# Worked Problems on a Nanobody Against a CutA1-Family Protein

The target is a bacterial divalent cation tolerance protein of the CutA1 family. Every structure and every verdict on binding below comes from computer prediction; none has been measured in the laboratory.

Target sequence: MKTILVYITTSSEKEALHIGRALVSEKLAASVNMIPSIRSLYWWEGEIQDEGEVIILAKTTASLFESLKDRVAAMHSYVCPCVIAIPIEKGHAPFLEWIEAVTQPGNASL

Starting nanobody, numbered sequentially along the chain: QVQLVESGGGLVQAGGSLRLSCAASGFTPSINYLHWYRQAPGKEREWVAAINLKTGVPHYADSVKGRFTISRDNAKNTVYLQMNSLKPEDTAVYYCNVFDPKSEDEEDEYWGQGTQVTVSS

## Trial 1

Problem: Rate Y33W, a mutation in CDR1 of the starting nanobody: helps, hurts, or neutral?

Solution: It is predicted to help. Tyr33 begins with its side chain hydrogen-bonded to the backbone of the target's Ala73 and His76, while its ring rests against Ala74 and Met75. Trp33 keeps the bond to His76, gives up the one to Ala73, and lies against Ala73, Ala74 and Met75. The binder's Trp47 loses its contact with Ala74. A likely reason for the gain is that the larger aromatic surface suits this mostly nonpolar patch. Y33W is carried forward, so the parent sequence now has Trp33.

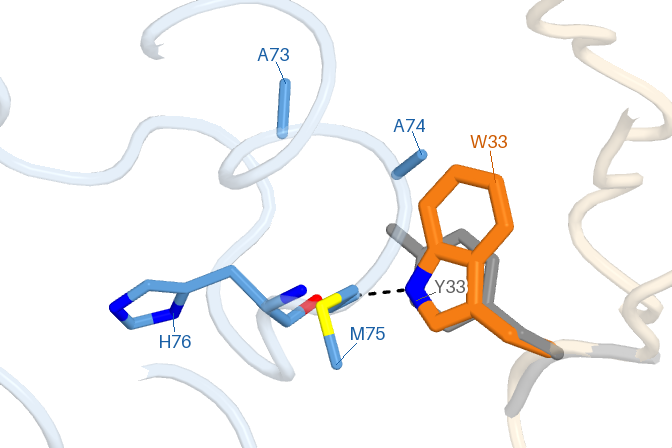
Close-up of Y33W, with the old side chain in gray, the new one in orange, and the target's Ala73, Ala74, Met75 and His76 in blue. Throughout, dashed lines are the polar contacts of just the one model drawn; a bond that most other predictions lack is treated as absent in the text.

## Trial 2

Problem: I would like to ask, if you don't mind, whether F99H, in CDR3, is bad news for the binding of the nanobody.

Solution: Yes, it is very bad news: predicted binding is far weaker than the parent's. Phe99 lies across the target's Lys14, Glu15 and His18. With His99 in its place, the model has no confident placement for the residue, so none of those contacts can be relied on. Histidine is smaller and more polar than phenylalanine, and probably covers this part of the helix less well. The parent sequence keeps Phe99.

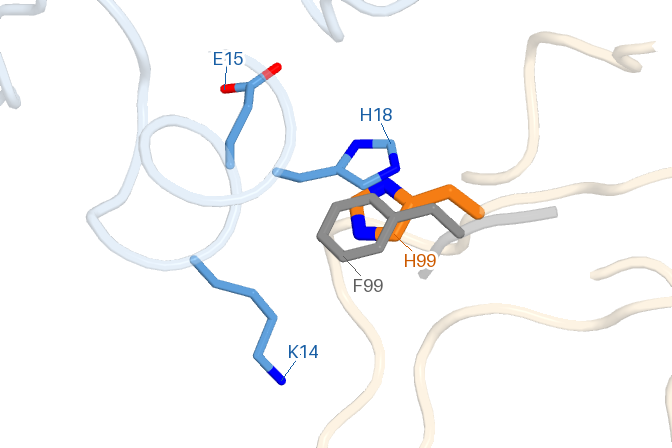
Close-up of F99H, showing the old and new side chains with the target's Lys14, Glu15 and His18.

## Trial 3

Problem: True or false: D108Y, in CDR3, strengthens binding to the target.

Solution: False; predicted binding gets weaker. Asp108 forms a salt bridge with the target's Lys14 and also rests against it. Tyr108 still touches Lys14, but it carries no negative charge, so the salt bridge is gone. Elsewhere, the binder's Asp62 loses its hydrogen bond to the target's Ser67. The lost charge pairing is the plainest explanation, since contact with the lysine survives. The parent sequence keeps Asp108.

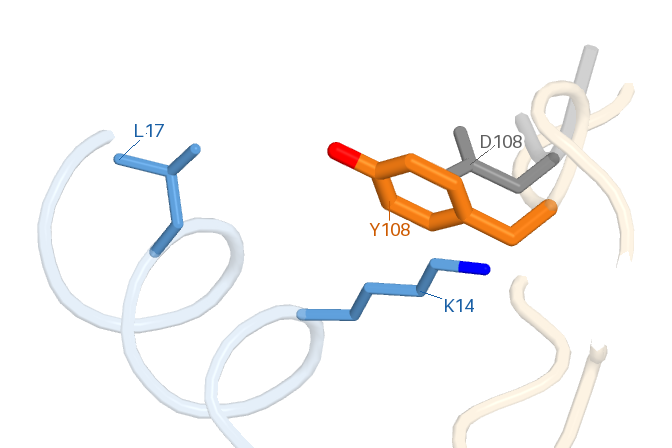
Close-up of D108Y, showing the old and new side chains with the target's Lys14 and Leu17.

## Trial 4

Problem: Rate D100S together with P101R, neighbors in CDR3: helps, hurts, or neutral?

Solution: The pair hurts, and by a large margin in the prediction. In the parent sequence both residues sit at the fringe of the interface: Asp100 grazes the target's Lys14, and Pro101 grazes Ser12 and Lys14. After the change, neither Ser100 nor Arg101 is placed with confidence. One mutation removes a negative charge near Lys14 and the other adds a positive one, so a poorer charge match is a reasonable inference. The trial can't say which mutation matters more. Asp100 and Pro101 both stay.

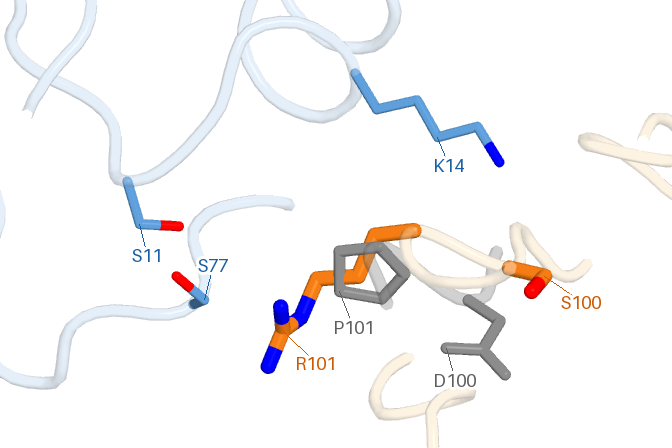
Close-up of D100S and P101R, showing the old and new side chains with the target's Ser11, Lys14 and Ser77.

## Trial 5

Problem: I would like to ask, if you don't mind, whether N32A, in CDR1, is bad news for the binding of the nanobody.

Solution: No, it is neither good nor bad; predicted binding is about the same. Asn32 makes only a marginal contact with the target's Ser77, and the shorter Ala32 makes no steady contact at all. The binder's His59 also loses its touch on Ala73. Asparagine seems to contribute little here, which would explain why trimming it costs so little. The mutation is not adopted, and the parent sequence keeps Asn32.

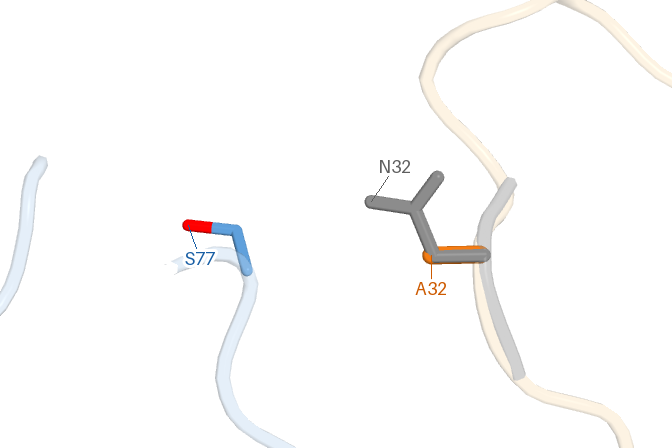
Close-up of N32A, showing the old and new side chains with the target's Ser77.

## Trial 6

Problem: True or false: N32I in CDR1 and P101L in CDR3, made together, strengthen binding to the target.

Solution: True, predicted binding improves. Asn32 and Pro101 were both marginal. Ile32 now rests firmly against the target's Ser77, and Leu101 against Glu15. Around them, Trp47 regains its contact with Ala74 and the backbone of Asp100 forms a hydrogen bond to Lys14, while Glu109 loses most of its contact with His18. Two larger nonpolar side chains probably fill space that was poorly used before, though the trial can't divide the credit between them. Both are carried forward, so the parent sequence now has Ile32, Trp33 and Leu101.

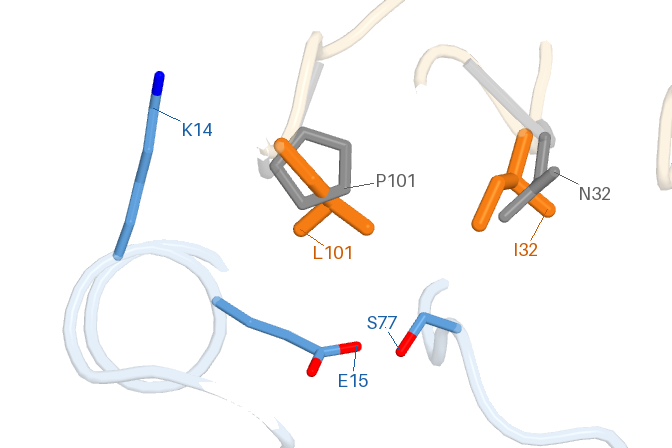
Close-up of N32I and P101L, showing the old and new side chains with the target's Lys14, Glu15 and Ser77.

## Trial 7

Problem: Rate D100S together with E109K, both in CDR3: helps, hurts, or neutral?

Solution: The pair hurts, and the predicted loss is large. In the parent sequence the backbone of Asp100 hydrogen-bonds to the target's Lys14, and Glu109 brushes His18. The model is unsure where either replacement sits. Together the mutations take away one negative charge and reverse another in a loop that faces the positively charged Lys14, which may be the trouble. Their separate effects remain unknown. Asp100 and Glu109 stay.

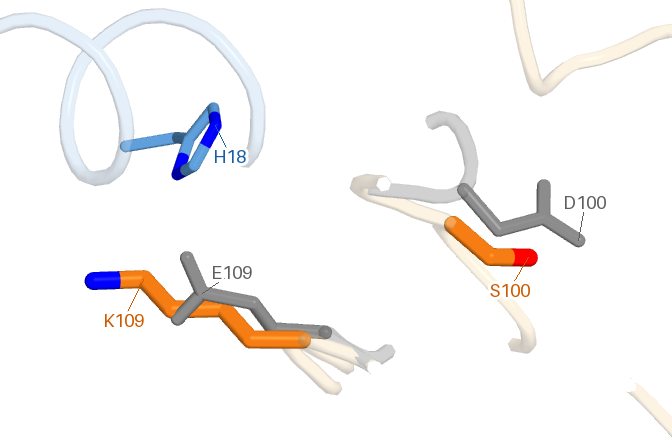
Close-up of D100S and E109K, with the variant laid onto the earlier design's pose and the target's His18 drawn.

## Trial 8

Problem: I would like to ask, if you don't mind, whether I32L in CDR1 with F99A in CDR3 is bad news for the binding of the nanobody.

Solution: Yes, it is bad news; predicted binding is weaker. Leu32 rests against the target's Ser77 just as Ile32 does. Ala99, however, keeps only a faint contact with His18, where Phe99 covers both Lys14 and His18. Leu101 picks up contacts with Lys14 and His18, but the backbone hydrogen bond from Asp100 to Lys14 disappears. The loss of the bulky ring at 99 is the likelier cause, although the two mutations were not tried apart. Ile32 and Phe99 remain in the parent sequence.

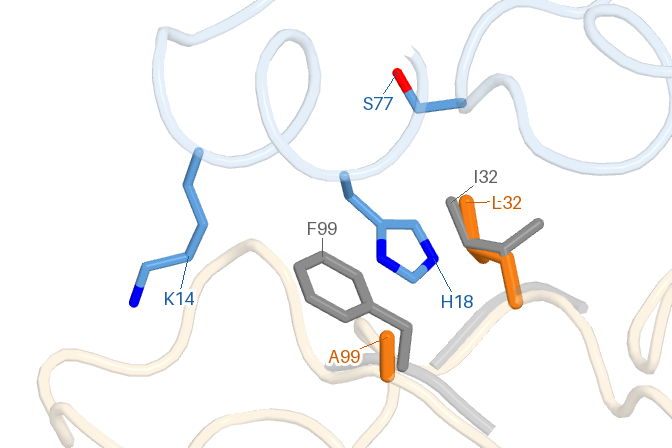
Close-up of I32L and F99A, showing the old and new side chains with the target's Lys14, His18 and Ser77.

## Trial 9

Problem: True or false: K102G and D108F, both in CDR3, strengthen binding to the target.

Solution: False; predicted binding gets much weaker. Lys102 only grazes the target's Lys14, and Gly102 has no steady contact. Phe108 still rests against Lys14 but can't form the salt bridge that Asp108 makes. Leu101 gains a contact with Lys14, while the backbone hydrogen bond from Asp100 is lost. As with D108Y, an uncharged aromatic residue leaves the lysine without its partner. Glycine may also loosen the loop, so the blame can't be assigned to one mutation. Lys102 and Asp108 stay.

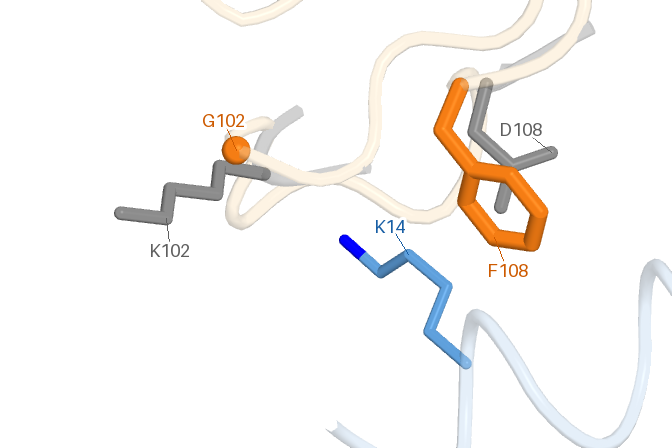
Close-up of K102G and D108F, showing the old and new side chains with the target's Lys14.

## Trial 10

Problem: Rate H59N in CDR2 together with D100Y in CDR3: helps, hurts, or neutral?

Solution: The pair hurts badly, according to the prediction. His59 rests against the target's Ala73 and Ala74, and the backbone of Asp100 hydrogen-bonds to Lys14. Neither Asn59 nor Tyr100 is given a trustworthy position. Asparagine offers less surface to the two alanines, and tyrosine lacks the negative charge of aspartate; either could contribute, and the trial doesn't separate them. The parent sequence keeps His59 and Asp100.

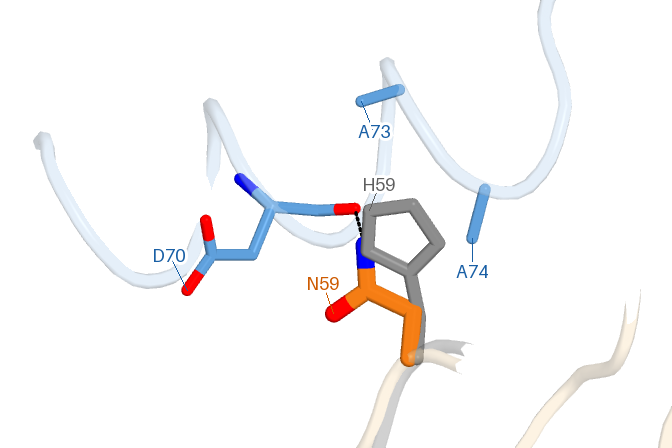
Close-up of H59N, showing the old and new side chains with the target's Asp70, Ala73 and Ala74.

## Trial 11

Problem: I would like to ask, if you don't mind, whether D100W with S103W, both in CDR3, is bad news for the binding of the nanobody.

Solution: Yes, very bad news: the predicted loss is large. In the parent sequence, Asp100 and Ser103 each use their backbone to hydrogen-bond to the target's Lys14. With tryptophan at both positions, the model can't place either residue reliably. Two very bulky side chains may be more than this stretch of loop can accommodate, but which of them does the harm is left open. Asp100 and Ser103 stay.

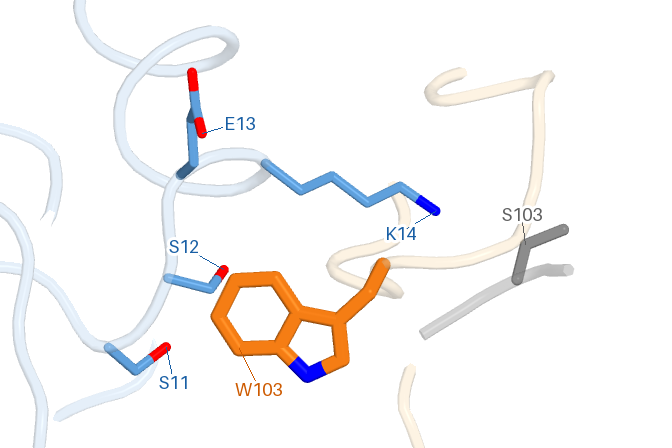
Close-up of S103W, with the variant laid onto the earlier design's pose and the target's Ser11, Ser12, Glu13 and Lys14 drawn.

## Trial 12

Problem: True or false: F99I, in CDR3, strengthens binding to the target.

Solution: False; predicted binding gets weaker. Phe99 covers the target's Lys14 and His18, whereas Ile99 reaches only His18. Asp108 gains a hydrogen bond to His18, but the backbone bond from Asp100 to Lys14 is lost. Isoleucine is nonpolar, as phenylalanine is, so greasiness alone does not seem to be enough; the broader aromatic ring appears to matter. The parent sequence keeps Phe99.

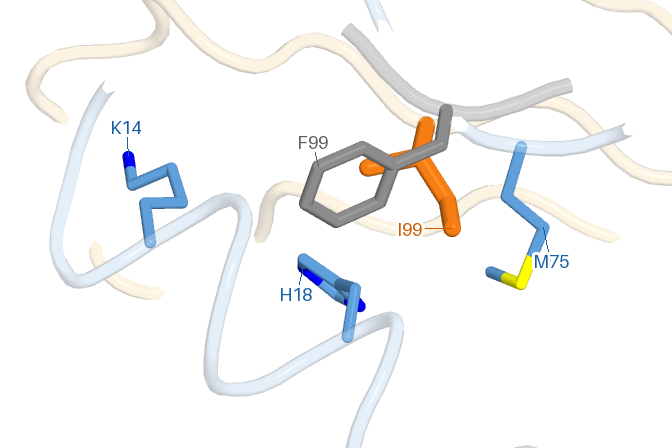
Close-up of F99I, showing the old and new side chains with the target's Lys14, His18 and Met75.

## Trial 13

Problem: Rate W33H in CDR1 together with F99W in CDR3: helps, hurts, or neutral?

Solution: The pair is predicted to help. Trp33 touches the target's Ala73, Ala74 and Met75, and its side chain hydrogen-bonds to the backbone of His76. His33 bonds instead to the backbone of Ala74 and rests against Ala74, Met75 and His76. At the other site, Trp99 covers Lys14 and His18 as Phe99 did, and adds Glu15. The larger ring at 99 is a plausible source of the gain, but the two mutations were made together and share the credit. Both are carried forward, giving a parent sequence with Ile32, His33, Trp99 and Leu101.

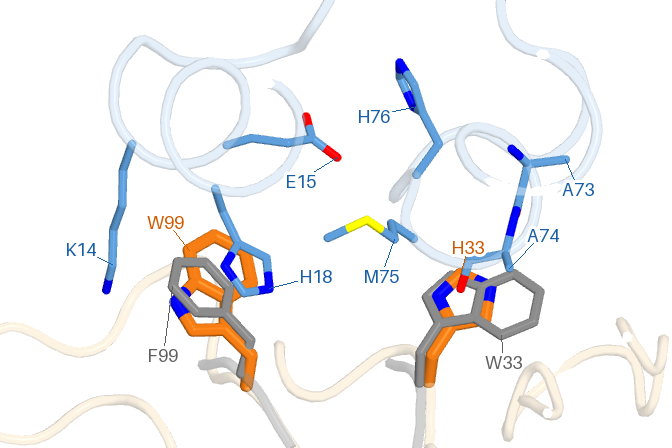
Close-up of W33H and F99W, showing the old and new side chains with the target's Lys14, Glu15, His18, Ala73, Ala74, Met75 and His76.

## Trial 14

Problem: I would like to ask, if you don't mind, whether T55V in CDR2 with S103A in CDR3 is bad news for the binding of the nanobody.

Solution: No, it is neither good nor bad; predicted binding is essentially unchanged. Thr55 makes a slight contact with the target's Val79, and Val55 does the same. Ser103 loses its backbone hydrogen bond to Lys14 when it becomes Ala103, leaving only a light touch. That bond may be worth little by itself, since other residues also hold Lys14. Neither mutation is adopted, and Thr55 and Ser103 stay.

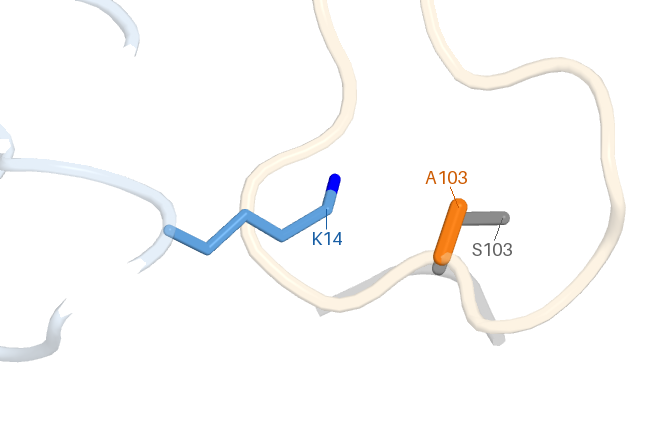
Close-up of S103A, showing the old and new side chains with the target's Lys14.

## Trial 15

Problem: True or false: W99L, in CDR3, strengthens binding to the target.

Solution: False; predicted binding gets weaker. Trp99 spans the target's Lys14, Glu15 and His18, while Leu99 keeps only His18. Asp108 gains a hydrogen bond to His18, and the backbone bond from Asp100 to Lys14 is lost, the same exchange seen with F99I. A branched nonpolar side chain again seems too small to replace an aromatic one. The parent sequence keeps Trp99.

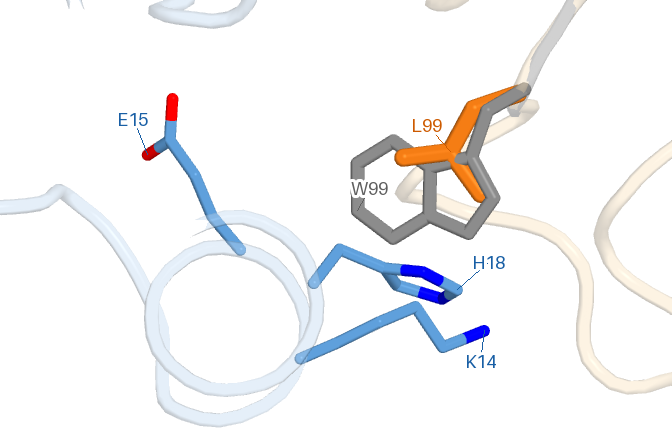
Close-up of W99L, showing the old and new side chains with the target's Lys14, Glu15 and His18.

## Trial 16

Problem: Rate H33Y in CDR1 together with L101H in CDR3: helps, hurts, or neutral?

Solution: The pair hurts, with a large predicted loss. Tyr33 keeps the contacts of His33 with the target's Ala74, Met75 and His76, and its side chain bonds to the backbone of Ala73 and His76 in place of Ala74. His101 leaves Glu15, where Leu101 sat, and rests against Ser77. Losing a nonpolar side chain at 101 may hurt, but the contacts do not account for so large a drop. His33 and Leu101 stay.

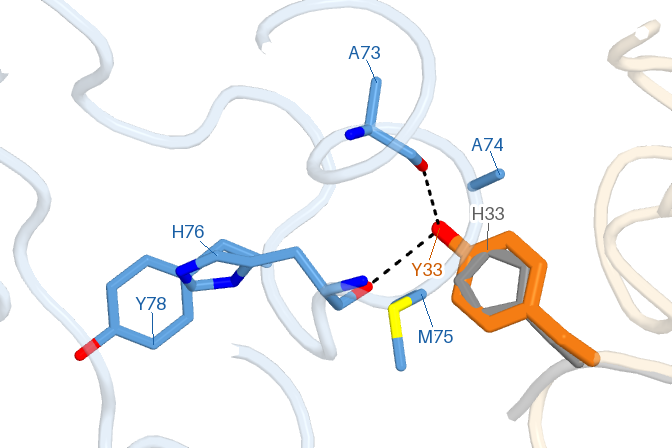
Close-up of H33Y, showing the old and new side chains with the target's Ala73, Ala74, Met75, His76 and Tyr78.

## Trial 17

Problem: I would like to ask, if you don't mind, whether H33Y in CDR1 with S103V in CDR3 is bad news for the binding of the nanobody.

Solution: Yes, very bad news: predicted binding is far weaker. Tyr33 again bonds to the backbone of the target's Ala73 and His76, but now touches only Ala74 and Met75. Val103 preserves the backbone hydrogen bond to Lys14, and the binder's His35 loses its contact with Met75. These changes look modest beside the size of the loss, so the contacts leave it largely unexplained. His33 and Ser103 stay.

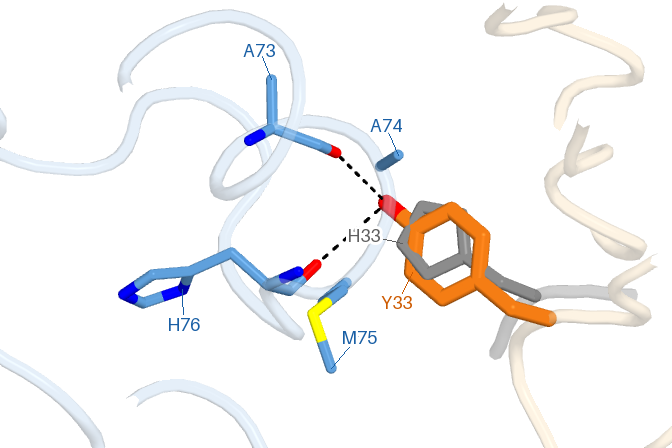
Close-up of H33Y, showing the old and new side chains with the target's Ala73, Ala74, Met75 and His76.

## The Resulting Design

The best design overall is the parent sequence formed in Trial 13. It differs from the starting nanobody by N32I, Y33H, F99W and P101L, and its predicted binding is far better. The model is moderately confident of its interface.

Final nanobody: QVQLVESGGGLVQAGGSLRLSCAASGFTPSIIHLHWYRQAPGKEREWVAAINLKTGVPHYADSVKGRFTISRDNAKNTVYLQMNSLKPEDTAVYYCNVWDLKSEDEEDEYWGQGTQVTVSS

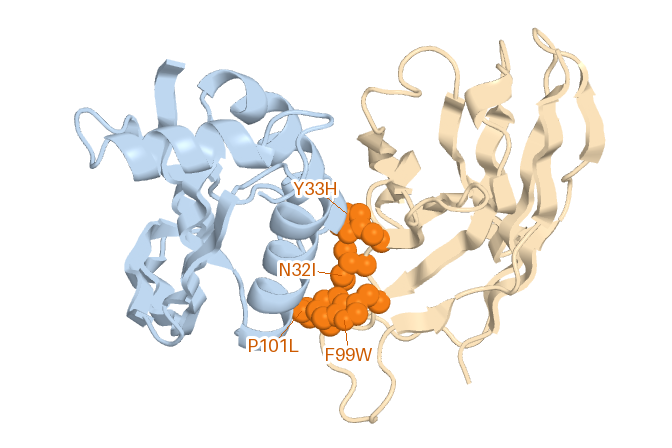
The whole final complex, with the target in pale blue, the binder in pale orange, and the side chains that differ from the start as orange spheres.

## What This Target Wants from a Binder

The predictions favor a large aromatic side chain at position 99, lying over the target's Lys14, Glu15 and His18. Phenylalanine serves, and tryptophan belongs to the best design; isoleucine and leucine each do worse alone, histidine does far worse, and alanine does worse in a pair. Position 108 favors aspartate, whose negative charge meets Lys14. Tyrosine there is worse, and phenylalanine fails alongside K102G.

Position 33 faces Ala73 through His76 and favors a ring that can also hydrogen-bond. Its best residue depends on the rest of the design: tryptophan beats tyrosine early on, histidine enters with Trp99, and both later returns to tyrosine came with a second mutation. Isoleucine at 32 and leucine at 101 arrived as a pair, so nonpolar bulk is favored at those sites without proof for either alone.

Aspartate is the safer choice at 100, since every pair that replaces it is predicted to do far worse, though it was never changed alone. Position 103 tolerates alanine, while tryptophan and valine appear only in failing pairs. His59 is best kept, with the same doubt. The framework contacts, Tyr37 and Trp47 with Arg71, Asp62 with Ser67, and Lys65 with Asp70, were never mutated, so their value is untested. Above all, the predictions advise against shrinking the side chain at 99 or removing the negative charge that faces Lys14.